# Antibody edits against a bacterial ribbon-helix-helix domain-containing protein

Target, a ribbon-helix-helix domain-containing protein: MRKRSLTIAGHRTSIALEPPFWEALQSIADARKVSLPNLIAEIDETREDPNLSSAIRVFVLAWFRSAARA

Starting antibody Fv, numbered sequentially along each chain: VH: QVQLVQSGAEVKKPGASVKVSCKAFGYTFTHYVIHWVRQAPGQGLEWVGWILHKSGHAGYAQKFQGRVTMTRDTSISTAYMELSRLRSDDTAVYYCARSDSRDPVIYFDVWGQGTMVTVSS VL: DIQMTQSPSSVSASVGDRVTIACRASQDIISYLNWYQQRPGKAPQLLIYAADDLQSGVPSRFSGSGSGTDFTLTINSLQPEDFATYYCQQGLAEPLTFGGGTKLEIK

A model of the two together, with the target as the first chain:
């Protein structure tokens, strides 16, 4: 588990994710041509779950499931 | 019934500003991102940017950076796009459209009816 | 920016024909390609998302295929209401970009 502090939509936010999820999330941000903080802001915006780390993992899963269907 | 309803047509002079509204009906506004897309007469579609509902954070295509401002009023489920220093080549129909922020692919499943903005001297 | 090139720019066909429309991306967009139909004077309407997923309420005569850079929209057994302009759009990266459109006209 690796904890990082990021500024998300103007707020300092602390996020804990396993290293493979940090790597996957960065790869998604690169593919989308957006910054990692902006990608997380989008995920944070629409999550219904109070746990941001969980919402991020679900988003990463959805991304790679969508890519695998290709 | 899910729909986006936009404000009426506008006629503006060069150098002026225009503000277009987009009111959401029939869905939870917070689960979607509002995008703006324009179409000049007889031309294709051009993406302008997006706005997040809760934070009000927005992202703009580089072409519009510095001239466009997107805002929202969450109490009335309404998004706004303001374009300043208008030129004749800003004449277009401006659409709002929504995307599901939980989906990894960005696609627009519901569109507003469009707002014609005409810039003429 | 990811450039989207549609071909042909226009096509004439008869009711009952099969039509294919091509869309090429300037770089790999996985399967993040969407198709829209626009009738004159109307907003675009989503037909297909993620290359091959049919939007709810869209007739099964519409289908999509492709991945990477090359994608196809197919309309089987054209109906009168299908004469419109069709746009592809990549949904991967900002700025989101659209193809130039394909106008489908009655022969």
């Amino acid at each position: 588990m690796r904890k990082r502090s990021l500024t998300i939509a103007g707020h300092r936010t602390s996020i804990a994710l396993e290293p493979p999820f940090w790597e996957a999330l960065q790869s998604i941000a690169d593919a989308r041509k957006v910054s990692l903080p902006n990608l997380i802001a989008e995920i944070d915006e629409t999550r219904e779950d109070p746990n941001l780390s969980s919402a991020i993992r679900v988003f990463v899963l959805a991304w790679f499931r969508s890519a695998a269907r290709a | 019934q899910v729909q986006l309803v936009q404000s009426g047509a506008e006629v503006k002079k060069p150098g002026a500003s225009v503000k277009v509204s987009c009111k959401a009906f029939g869905y939870t506004f917070t689960h979607y991102v509002i995008h703006w897309v324009r179409q000049a007469p007889g031309q294709g579609l051009e993406w302008v940017g997006w706005i997040l509902h809760k934070s009000g954070h927005a992202g703009y295509a580089q072409k519009f950076q510095g001239r466009v401002t997107m805002t929202r009023d969450t109490s009335i489920s309404t998004a706004y796009m303001e374009l300043s220093r208008l030129r004749s080549d800003d004449t277009a129909v401006y659409y709002c459209a929504r995307s599901d922020s939980r989906d990894p692919v960005i696609y627009f499943d519901v569109w507003g009816q469009g707002t014609m903005v005409t810039v003429s001297s | 920016d990811i450039q989207m090139t549609q071909s042909p720019s226009s096509v004439s066909a008869s009711v009952g024909d099969r039509v294919t429309i091509a869309c090429r991306a300037s770089q790999d967009i996985i399967s993040y390609l969407n198709w829209y139909q626009q009738r004159p004077g109307k907003a675009p309407q989503l037909l297909i998302y993620a290359a091959d997923d049919l939007q709810s309420g869209v007739p099964s005569r519409f289908s999509g295929s492709g991945s990477g850079t090359d994608f196809t929209l197919t309309i089987n057994s054209l109906q009168p209401e299908d004469f419109a302009t069709y746009y592809c759009q990549q949904g991967l990266a900002e700025p989101l970009t659209f193809g130039g459109g394909t106008k489908l006209e009655i022969k």

All structures and binding changes here are computed predictions, not measurements.

## Heavy L52->D

What happens when aspartate replaces this CDR-H2 leucine?

Result: Computed binding goes down sharply. Heavy L52 rests against target A41, E42 and E45, while the aspartate candidate cannot be placed reliably. A negative charge beside these glutamates is probably repelled. The starting design remains the parent sequence, the best so far.

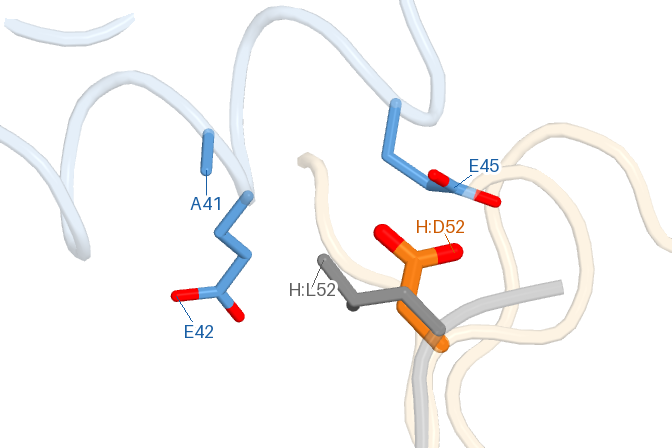
Heavy L52->D, laid onto the parent's pose near target A41, E42 and E45, with the old side chain gray, the new one orange and target residues blue. In every panel, a dashed line is a polar contact in that particular model; the description keeps to bonds found in a majority of the models.

## Heavy I106->Q

How does polar glutamine fare at this CDR-H3 position?

Result: The predicted effect is negative. Heavy I106 lies against target R32, and the glutamine candidate's pose is uncertain. Isoleucine may be the better partner for the arginine's hydrocarbon stem, and it stays.

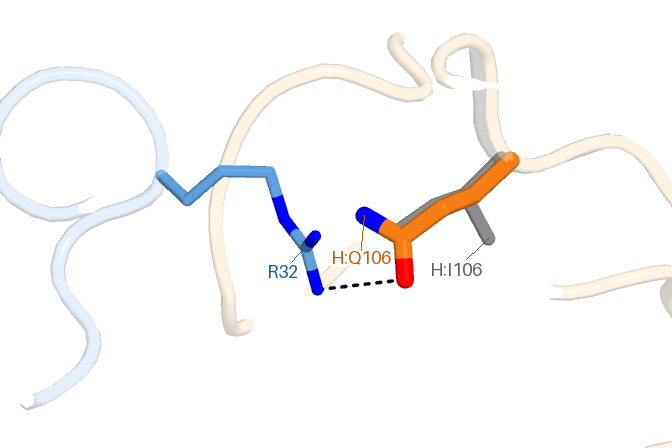
Heavy I106->Q beside target R32.

## Light S31->D and light L92->E

What do added acidic residues in CDR-L1 and CDR-L3 do?

Result: Together they have a strongly negative predicted effect. In the parent sequence, light S31 meets target A70, and light L92 meets target A31 and W63. The candidate has no dependable pose. Charges may suit these nonpolar partners poorly, but this pair cannot show each edit's share. Neither is kept.

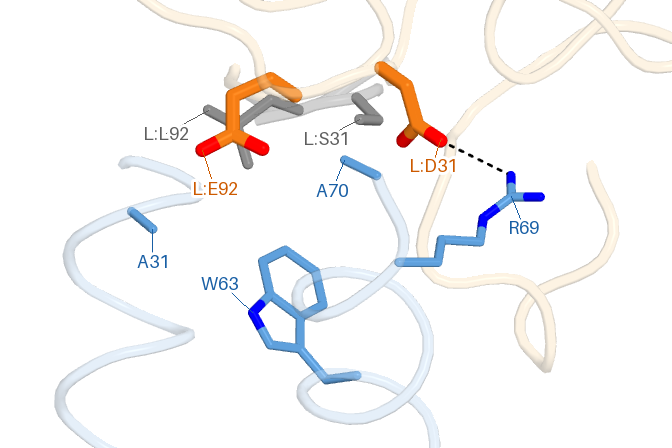
Light S31->D and L92->E with target A31, W63, R69 and A70.

## Light Y32->F

Does removing this CDR-L1 hydroxyl matter?

Result: Computed binding goes up. Phenylalanine sits against target W63 and S66, just as tyrosine does. The tyrosine shows no hydrogen bond to the target, so the edit may spare the cost of burying an unpaired polar group. Light F32 enters the parent sequence.

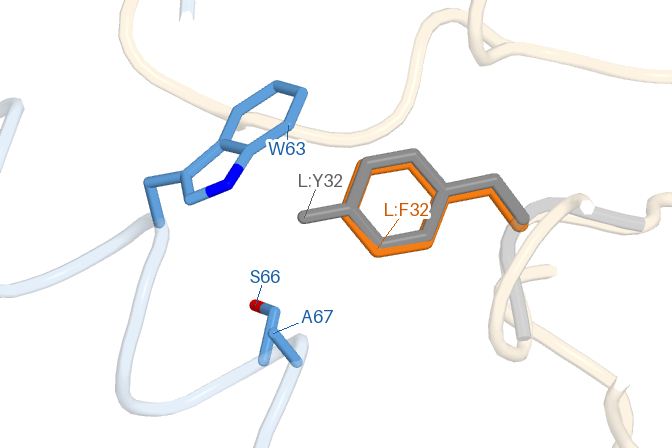
Light Y32->F with target W63, S66 and A67.

## Light F32->M

What follows when flexible methionine takes the ring's place?

Result: Computed binding goes down. Methionine still reaches target W63 but loses the contact with target S66. A flat ring seems to cover this stretch of helix better, so light F32 stays.

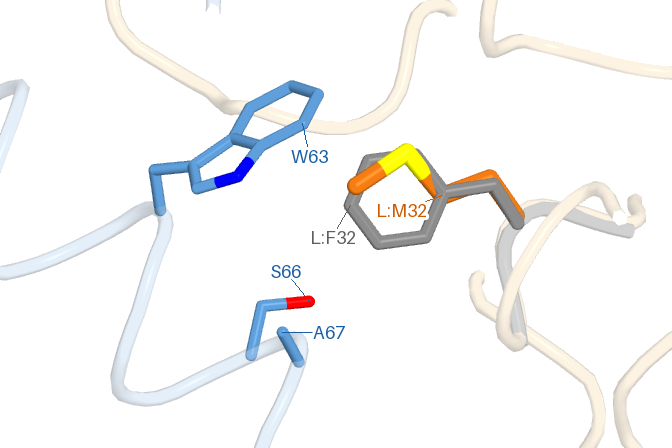
Light F32->M with target W63, S66 and A67.

## Heavy L52->I

How does leucine's isomer compare?

Result: The edit has a negative predicted effect. Leucine spans target A41, E42 and E45, whereas isoleucine keeps only E45. The hydrogen bond from heavy H57 to target N38 also disappears. Branching nearer the backbone probably fits less well, suggesting that shape matters alongside hydrophobicity. Leucine is retained.

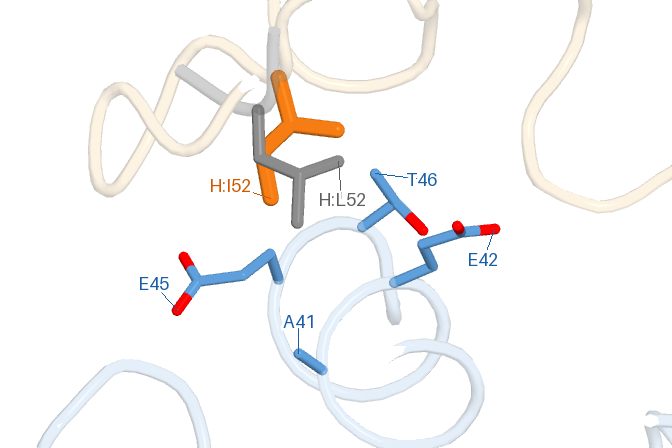
Heavy L52->I with target A41, E42, E45 and T46.

## Heavy K54->R

What comes of exchanging one basic residue for another in CDR-H2?

Result: Computed binding is about the same. Both residues hydrogen-bond to target E45 through their own backbone. Arginine gives up lysine's other E45 contacts for a salt bridge to target D44 and a hydrogen bond to that residue's backbone, while heavy W50 gains contact with target E42. However, arginine also approaches positively charged target R47. Gains and costs may cancel, and lysine stays.

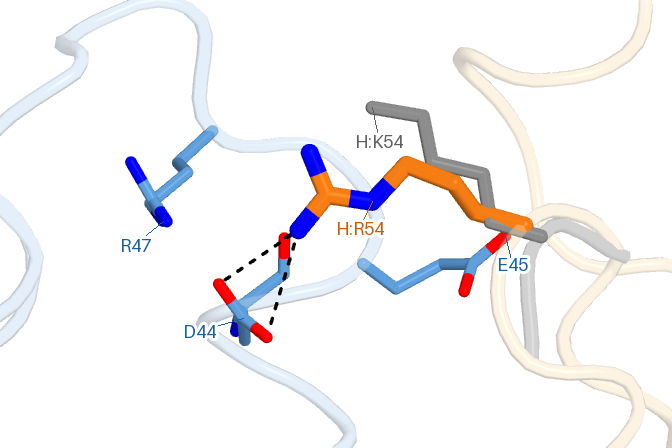
Heavy K54->R with target D44, E45 and R47.

## Heavy H31->K

What does lysine do in place of this CDR-H1 histidine?

Result: The predicted effect is positive. Both residues only graze target T46 and E48, so direct contacts do not explain the gain. Longer-range attraction between lysine and this acidic region is one possibility. Heavy K31 is carried forward.

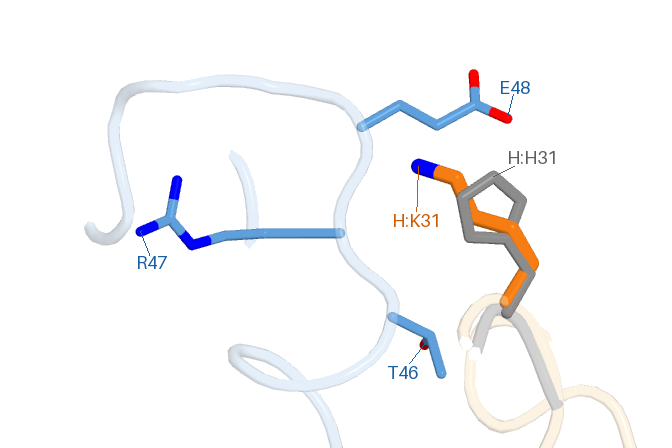
Heavy H31->K near target T46, R47 and E48.

## Heavy S55->D and heavy S101->G

How does the design respond when both serines change?

Result: Computed binding goes down. Heavy S55 hydrogen-bonds to target E45 through its backbone and side chain, and heavy S101 bonds to target T46 and the backbone of target E42. Their replacements make only marginal contact. Lost hydrogen bonds and a new negative charge near target E45 could both contribute, though the edits are not separated. Both serines stay.

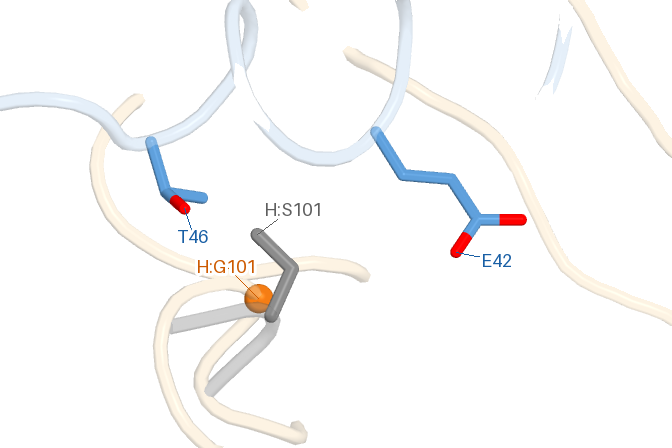
Heavy S101->G with target E42 and T46.

## Light L92->Y

What does an aromatic ring do at this CDR-L3 position?

Result: The predicted effect is neutral. Tyrosine leans on target A31 and W63, as leucine does. The site appears to accept either bulky, uncharged side chain, and the parent sequence is unchanged.

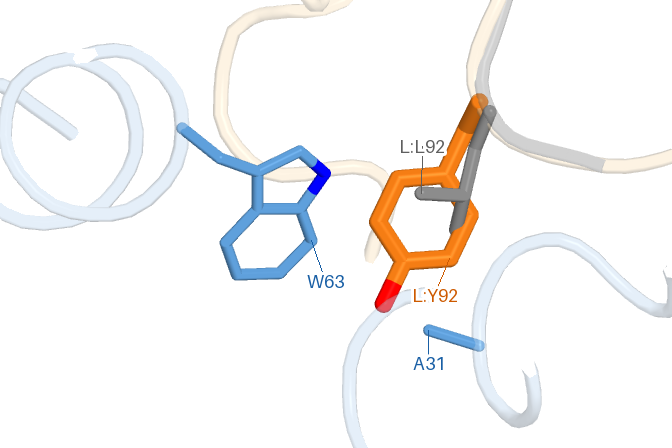
Light L92->Y with target A31 and W63.

## Heavy H57->N

How does asparagine compare with this CDR-H2 histidine?

Result: Computed binding holds roughly steady. Histidine's hydrogen bond to target N38 is lost, and asparagine merely brushes target N38 and A41. That bond may therefore contribute little overall. The edit is not adopted.

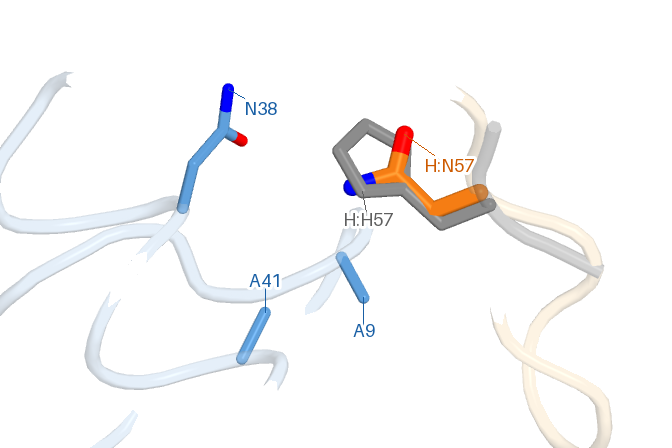
Heavy H57->N near target A9, N38 and A41.

## Light L92->E

What does this glutamate do on its own?

Result: Its predicted effect is negative. Leucine's packing against target A31 and W63 dwindles to faint contact, consistent with a charge being unwelcome on a nonpolar patch. This edit may explain part of the larger drop with light S31->D, although the parent sequence differs. Glutamate is set aside.

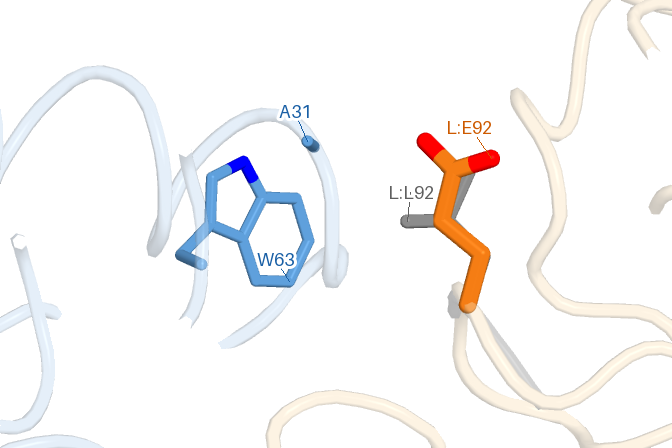
Light L92->E with target A31 and W63.

## Heavy H57->L

What if this position becomes nonpolar?

Result: Computed binding goes up substantially. Leucine gives up the hydrogen bond to target N38 and only skims target A9, N38 and A41. Elsewhere, heavy K31 gains a hydrogen bond to the backbone of target R47, and heavy V33 meets target E42. Heavy S101 trades its bonds to target T46 and the E42 backbone for one to the E42 side chain.

Leucine's own contacts do not explain so large a gain, which may reflect a resettling of the heavy-chain loops. Heavy L57 joins the parent sequence.

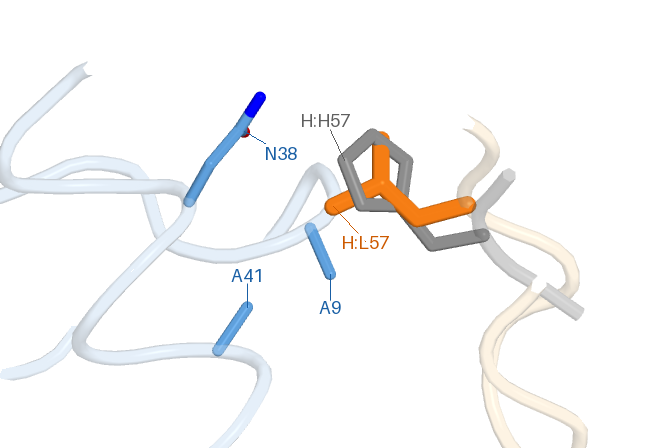
Heavy H57->L near target A9, N38 and A41.

## Heavy D103->S

Does removing this CDR-H3 charge change anything?

Result: There is little change in computed binding. Both aspartate and serine are only just within reach of target R32 and F59, which suggests a minor role for this side chain at the interface. Aspartate stays.

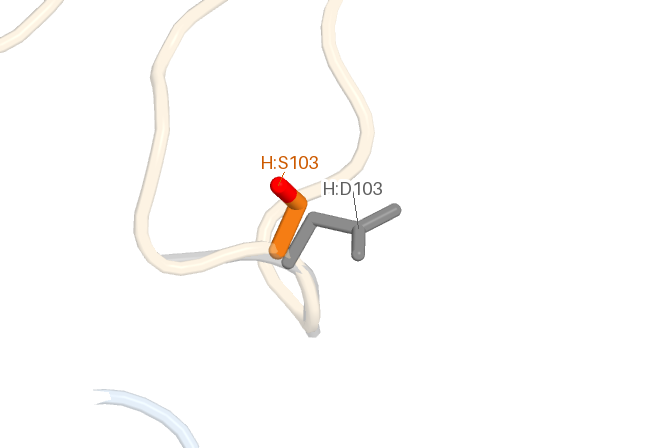
Heavy D103->S, with no target residue close enough to be drawn.

## Light E94->D

What happens when this CDR-L3 acid is shortened?

Result: The predicted effect is negative. The hydrogen bond between its backbone and that of target R32 survives, but contact with target V34 is lost. Meanwhile, heavy L57 settles against target N38, and heavy S101 switches its hydrogen bond from target E42 to T46. With charge unchanged, glutamate's extra reach probably matters. Light E94 is retained.

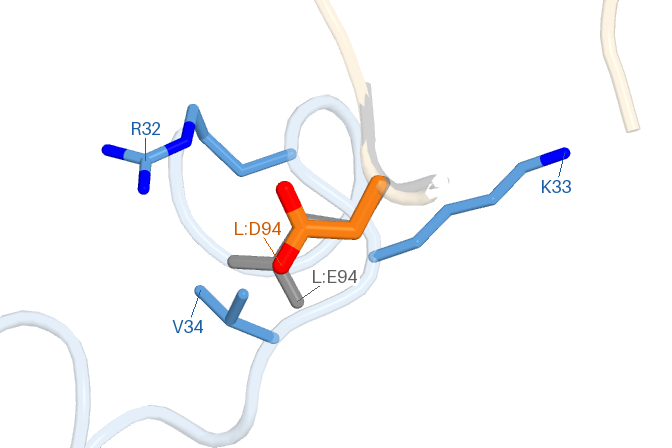
Light E94->D with target R32, K33 and V34.

## Heavy H53->P and light L92->Y

How does a CDR-H2 proline combine with the CDR-L3 tyrosine?

Result: Computed binding goes up. Light Y92 fits against target A31 and W63, which leucine touches only lightly in this parent sequence. Proline, lacking a backbone NH, loses the hydrogen bond that heavy H53 makes to target E45. Heavy K54 also loses its bond to that glutamate's backbone, while heavy W50 gains contact with target N38.

A stiffer loop or closer aromatic packing might outweigh these losses. Tyrosine alone is neutral in an earlier parent and proline is not tested alone, so neither can take sole credit. Both are kept.

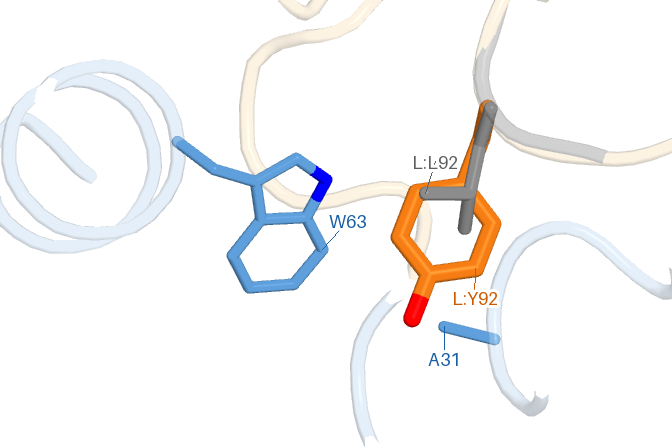
Light L92->Y with target A31 and W63.

## The resulting design

The candidate with heavy H31->K, H53->P and H57->L and light Y32->F and L92->Y is the best overall. Its computed binding is far above that of the start, and its interface is predicted with confidence.

Final sequence: VH: QVQLVQSGAEVKKPGASVKVSCKAFGYTFTKYVIHWVRQAPGQGLEWVGWILPKSGLAGYAQKFQGRVTMTRDTSISTAYMELSRLRSDDTAVYYCARSDSRDPVIYFDVWGQGTMVTVSS VL: DIQMTQSPSSVSASVGDRVTIACRASQDIISFLNWYQQRPGKAPQLLIYAADDLQSGVPSRFSGSGSGTDFTLTINSLQPEDFATYYCQQGYAEPLTFGGGTKLEIK

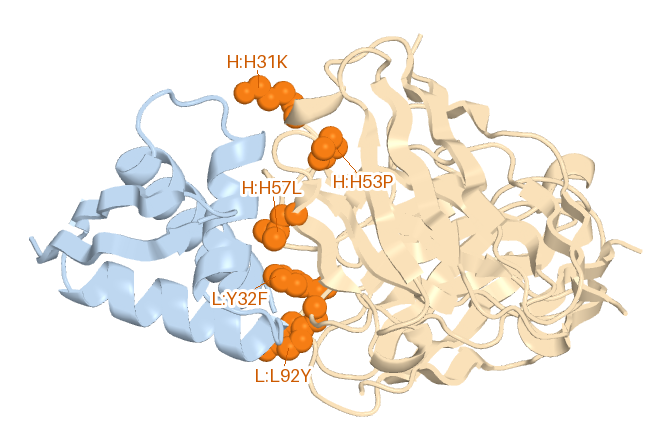
The whole final complex, with the target pale blue, the binder pale orange and side chains that differ from the start as orange spheres.

## What this target wants from a binder

Around target W63, the predictions favor bulky, uncharged side chains: phenylalanine at light 32, and tyrosine or leucine at light 92. Light I30 and heavy P104 also cover this patch, though neither is varied. Nearby, isoleucine is preferred to glutamine at heavy 106, against target R32, and glutamate at light 94 reaches target V34.

Along target N38 to E48, the predictions favor leucine at heavy 52 and 57, lysine at heavy 31, and keeping the hydrogen-bonding serines at heavy 55 and 101, which are tested only together. Heavy 54 accepts lysine or arginine, and proline at heavy 53 is supported only alongside light Y92.

For predicted binding, avoid acidic residues at heavy 52 or light 92. Be wary, too, of conservative-looking edits that give up packing, such as heavy L52->I, light F32->M and light E94->D.